# Side-chain swaps in a minibinder for a bacterial methyltransferase

The target is a bacterial methylated-DNA--protein-cysteine methyltransferase.

Target sequence: MERVIIKTPLGNTLIEGDHLGVSSISTKNISEEISTKIPNVLAEAVKQLQEYFDGSRKKFTFPIHLKGTEFQKKVWKSLLEIPFGKTTSYLEQSKKIGNTKAIRAIASANGKNPLSIVVPCHRVIGSDGSLTGFASGLWRKKWLLEHESPSPQQKLF

Starting binder sequence: QLSENYTMAELVIMFGEAMDDLDRGNEGALQVLIYINKLADRYPNFDKAYELYKTDRDAFVEFVKQQ

All structures and binding effects described here are computed predictions, not experimental results.

## The contacts with target F71, Q72 and K112

The first mutant combines L to M at position 22, in binder helix 1, with D to A at position 41, in helix 2. L22 rests against target F71, and D41 forms a salt bridge with target R104. The pair comes out far behind the starting design in the prediction, with no reliable placement on the target. Alanine cannot keep the salt bridge, and the more flexible methionine may fit the ring less well, but the two effects cannot be separated.

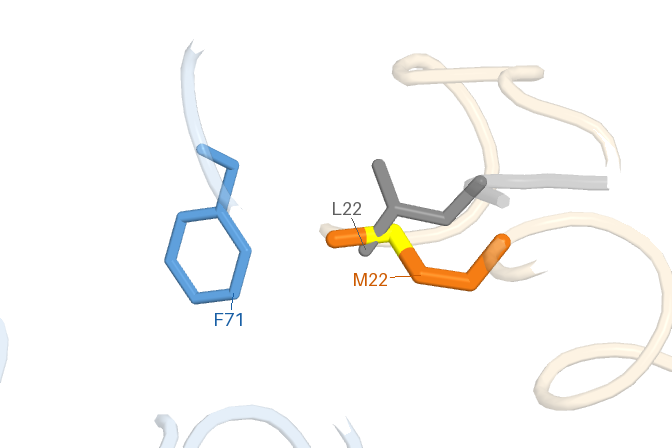
L to M at position 22 beside target F71, with the old side chain in gray, the new one in orange and target residues in blue. The close-ups each come from a single predicted structure, whose polar contacts are dashed; only those that persist from model to model count as bonds in the text.

The next swap is D to Q at position 23, where the helix 1 aspartate hydrogen-bonds to target Q72 and forms a salt bridge with target K112. The prediction puts this mutant far behind, and its binding position is uncertain. Glutamine can still hydrogen-bond but is longer and neutral, so the site probably needs the charge, the shorter reach or both.

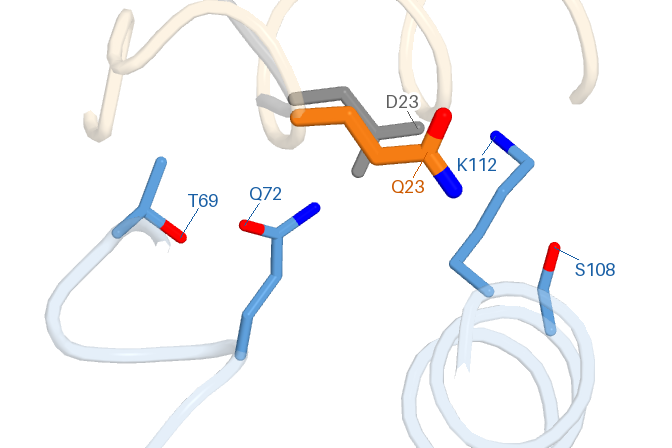
D to Q at position 23, overlaid on the earlier design's pose, with target T69, Q72, S108 and K112.

## Around target R104 and A105

L to P at position 33 comes together with F to Q at position 46. Binder L33, in helix 2, touches target A105, while F46, in helix 3, lies against target R104. This mutant falls far behind in the prediction and has no dependable docked arrangement. Proline tends to disrupt a helix and glutamine removes an aromatic surface from beside the arginine, so either could be responsible.

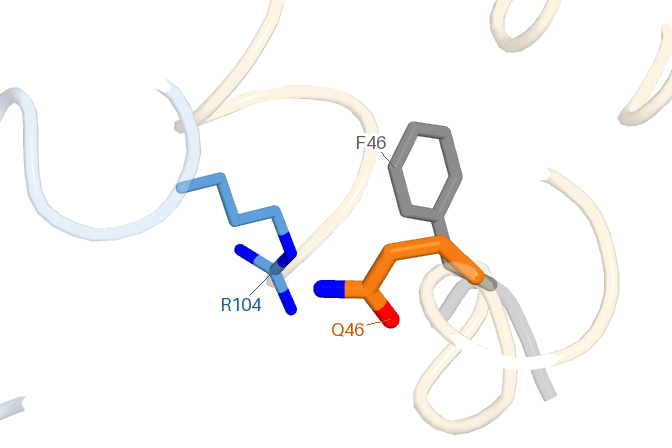
F to Q at position 46, overlaid on the earlier design's pose, with target R104.

D to R at position 47 changes a helix 3 residue that forms a salt bridge with target R104. In the prediction it comes out far behind, without a well-defined complex. The likely cause is charge reversal, which replaces an attraction to R104 with a repulsion.

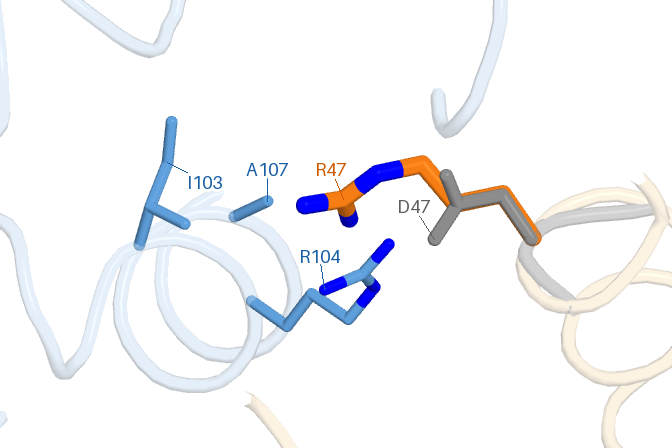
D to R at position 47, overlaid on the earlier design's pose, with target I103, R104 and A107.

In helix 1, F to A at position 15 replaces another ring that leans on target R104. The mutant lands far behind in the prediction, and where it would sit is unclear. A methyl group covers much less of the arginine than a phenyl ring does, and the missing bulk may also loosen the binder's own core.

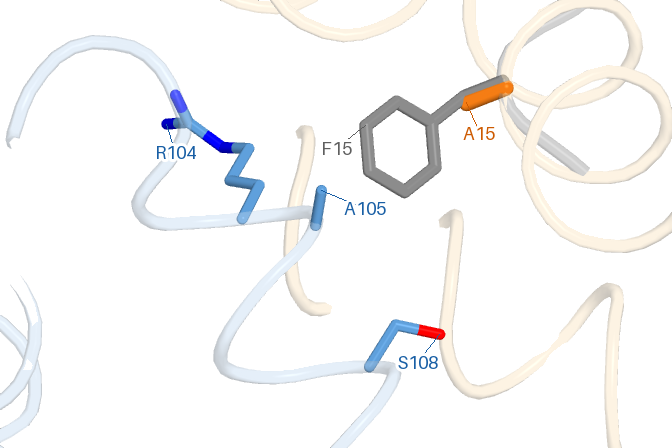
F to A at position 15, overlaid on the earlier design's pose, with target R104, A105 and S108.

N to D at position 37 alters a helix 2 residue that hydrogen-bonds to the backbone of target K101 and both touches and hydrogen-bonds to target R104. It comes out behind in the prediction, though by less than the preceding mutants. D37 stays against R104, gaining a salt bridge and a hydrogen bond to its backbone. However, the bond to K101 disappears, as does the one between binder Y50 and target S108. Asparagine's amide can donate hydrogen bonds and a carboxylate cannot, which may explain why the added charge does not pay off.

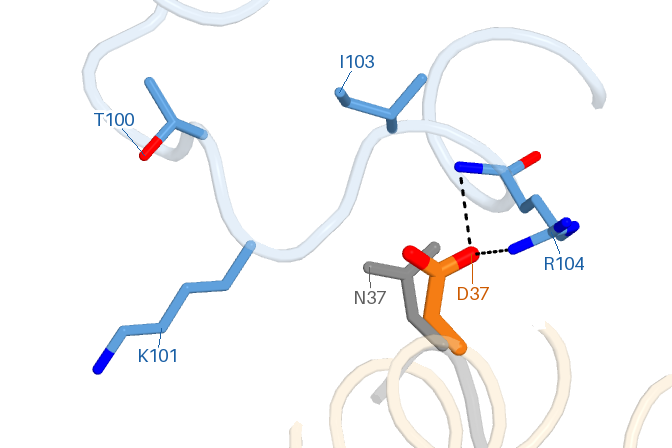
N to D at position 37, with target T100, K101, I103 and R104.

## Along the binder's helices

K to Q at position 54 changes a helix 3 lysine with no lasting contact with the target. The mutant comes out ahead in the prediction and replaces the starting sequence as the best design so far. Q54 makes no lasting contact either, so the interface does not explain the gain. Removing a positive charge might suit a target patch rich in lysine and arginine.

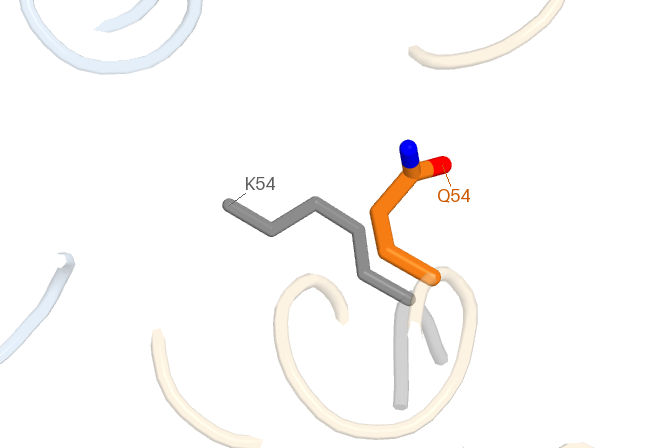
K to Q at position 54, with no target residue near enough to be shown.

With Q54 carried forward, the next swap is Y to R at position 50, where the helix 3 tyrosine hydrogen-bonds to target S108. The prediction leaves it far behind the best design so far, with no settled position on the target. Arginine lacks tyrosine's ring and hydroxyl, and its charge may be unwelcome near target R104.

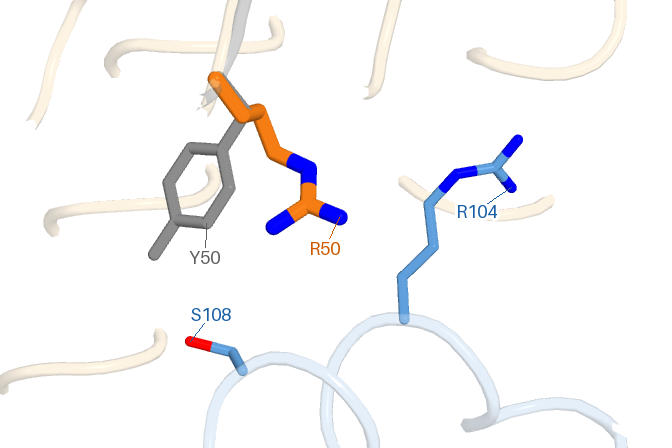
Y to R at position 50, overlaid on the earlier design's pose, with target R104 and S108.

L to F at position 22 revisits the binder leucine next to target F71. This swap comes out far behind in the prediction, and no reliable complex emerges. Phenylalanine is still hydrophobic, so shape is the likelier problem. The earlier mutant containing M22 is consistent with a preference for leucine, although it carries a second swap.

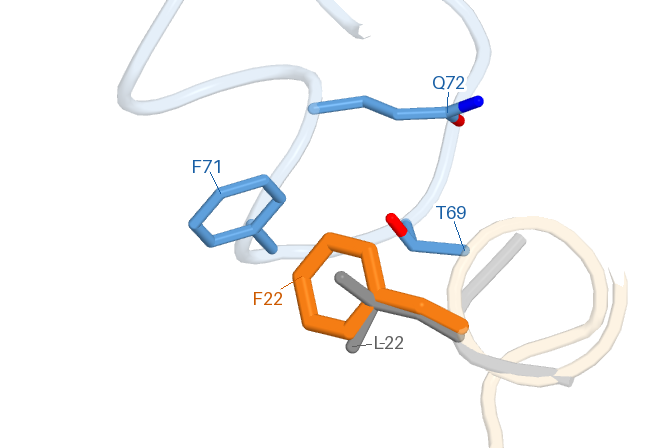
L to F at position 22, overlaid on the earlier design's pose, with target T69, F71 and Q72.

Helix 2 next receives N to S at position 37 and A to V at position 40. N37 hydrogen-bonds to target K101 and R104, and A40 sits against R104. Together they finish far behind in the prediction, leaving the docking uncertain. Serine may be too short to keep asparagine's bonds, and the branched valine may crowd the arginine, but neither is tested alone.

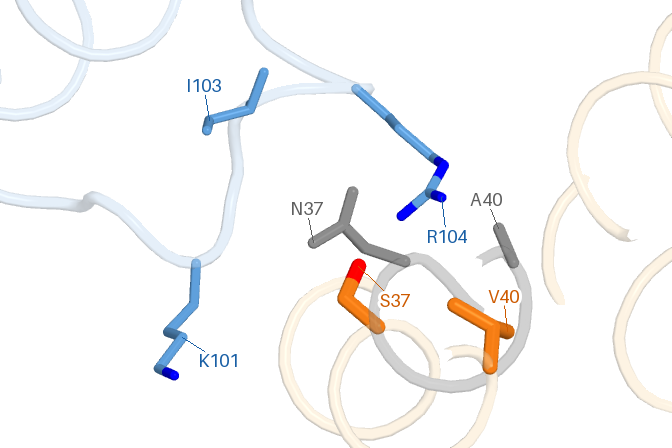
N to S at position 37 and A to V at position 40, with target K101, I103 and R104.

L to W at position 33 replaces the binder leucine that meets target A105. Far behind is where the prediction places it, with no trustworthy binding arrangement. A105 lies in a target helix and has only a methyl side chain, so the binder probably approaches closely here and leaves little room for an indole ring.

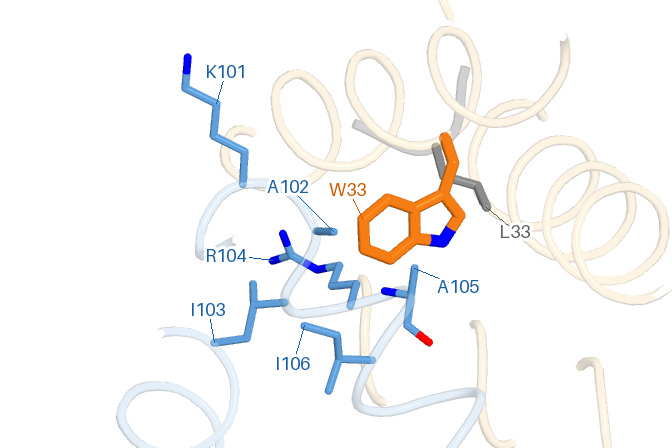
L to W at position 33, overlaid on the earlier design's pose, with target K101 through I106, including A105.

Y to H at position 50 again changes the binder's hydrogen-bond partner for target S108. The mutant comes out far behind in the prediction, its position on the target unresolved. Histidine is aromatic and can hydrogen-bond, but it is shorter and more polar. Taken with the arginine mutant, this suggests that tyrosine's size and shape matter beyond its ability to form a hydrogen bond.

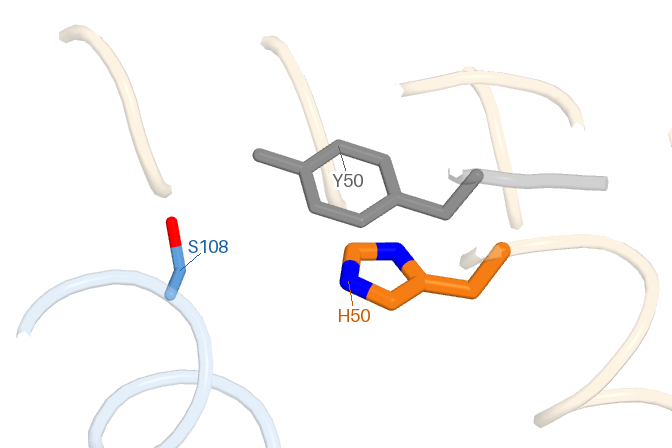
Y to H at position 50, with target S108.

L to G at position 33 is paired with Y to M at position 50, changing the binder residues that contact target A105 and S108, respectively. The prediction puts the pair far behind and gives it no dependable placement. Glycine removes a side chain and tends to weaken a helix, while methionine has neither ring nor hydroxyl. The result fits the other mutants at both positions without isolating either swap.

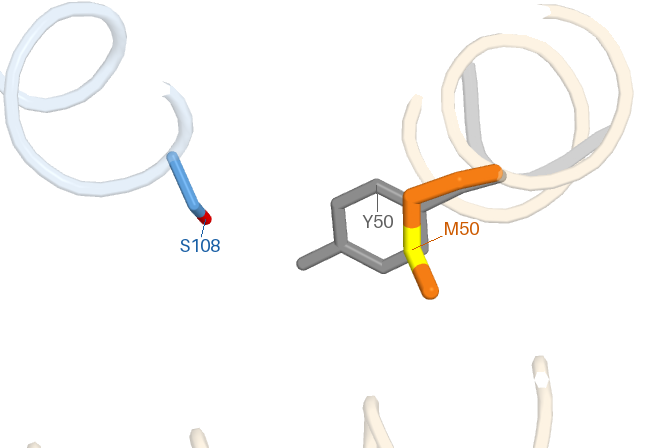
Y to M at position 50, overlaid on the earlier design's pose, with target S108.

## Helix 3 and the binder's loops

K to R at position 48 changes a helix 3 residue that makes no persistent contact with the target. It comes out ahead in the prediction and joins Q54 in the best design so far. R48 keeps the positive charge and also lacks a persistent target contact, so the contacts offer no explanation. An effect on the binder's own helix is possible.

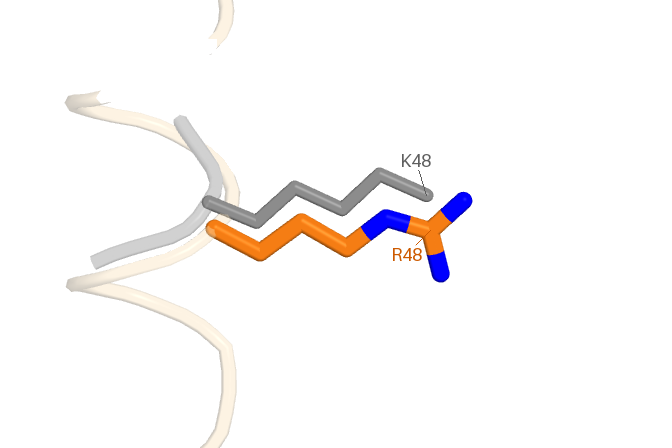
K to R at position 48, with no target residue near enough to be shown.

N to D at position 5 and Y to H at position 43 both fall in binder loops, where neither original residue has a lasting target contact. The prediction puts this mutant ahead, and both swaps are carried forward. Neither new residue gains such a contact, so the benefit is unexplained and cannot be assigned to one of them.

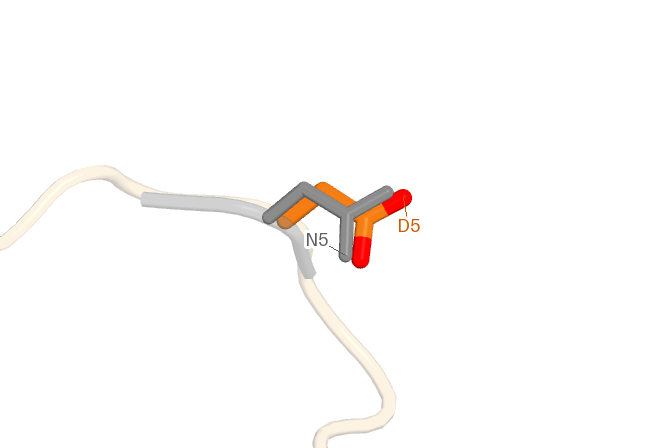
N to D at position 5, with no target residue near enough to be shown.

Y to T at position 6 is combined with E to T at position 51. Binder Y6 is a loop residue with no persistent target contact, and E51, in helix 3, only grazes target G133. The mutant comes out ahead in the prediction, and both swaps are kept. T6 still has no lasting contact, but T51 settles against G133 and hydrogen-bonds to its backbone, while binder D47 gains contact with target F134. Glycine leaves its backbone accessible, which may suit a short side chain bearing a hydroxyl. T51 is thus a plausible source of the gain, although a contribution from T6 cannot be excluded.

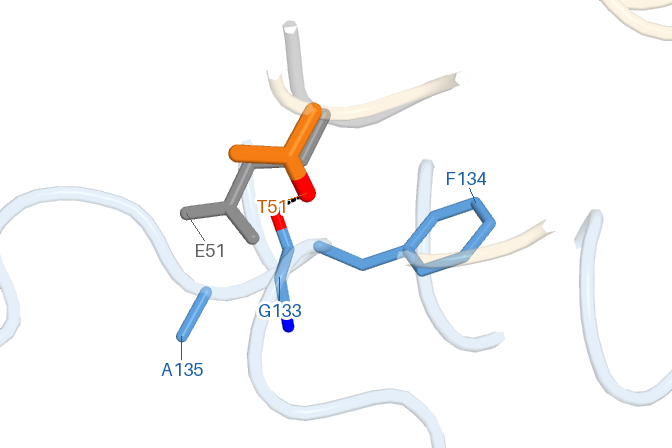
E to T at position 51, with target G133, F134 and A135.

## The complex as a whole

This last mutant is the best design overall and comes out far ahead of the start in the prediction, with a well-defined modelled interface. It carries D5, T6, H43, R48, T51 and Q54.

Final binder sequence: QLSEDTTMAELVIMFGEAMDDLDRGNEGALQVLIYINKLADRHPNFDRAYTLYQTDRDAFVEFVKQQ

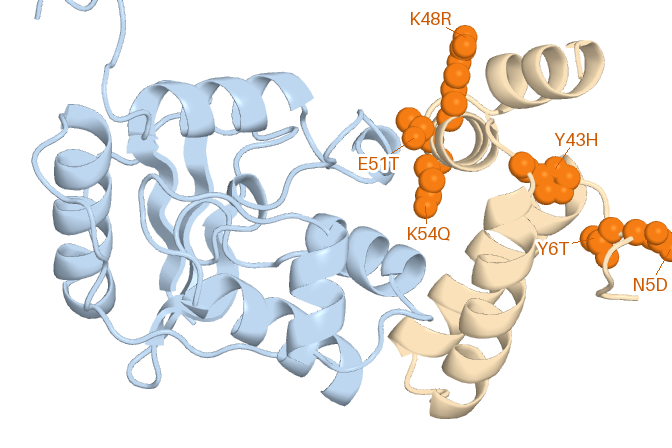
The whole final complex, with the target in pale blue, the binder in pale orange and the side chains that differ from the start as orange spheres.

## What this target wants from a binder

The predictions favor a binder that surrounds target R104 with aromatic rings at positions 15 and 46, acidic side chains at 41 and 47, a small residue at 40, and an asparagine at 37 that also reaches the target K101 backbone. Single swaps support F15, N37 and D47, whereas A40, D41 and F46 are changed only in pairs.

Beside this site, the predictions favor leucine at 22 against target F71, leucine at 33 against target A105, and aspartate at 23 for target Q72 and K112. Binder M19, L30 and I34 add nonpolar contacts but are untested. Tyrosine is preferred at 50, although in the final model it lies against target F134, as do binder F15 and D47, and no longer bonds to target S108. Its ring may therefore matter as much as its hydroxyl. Threonine at 51 appears to suit the target G133 backbone.

The predictions argue against arginine at 47 or 50, aspartate at 37, bulky rings at 22 or 33, loss of the ring at 15, and glutamine in place of D23. Every mutant that comes out ahead leaves the established contact residues in place and changes positions at the edge of the interface or outside it.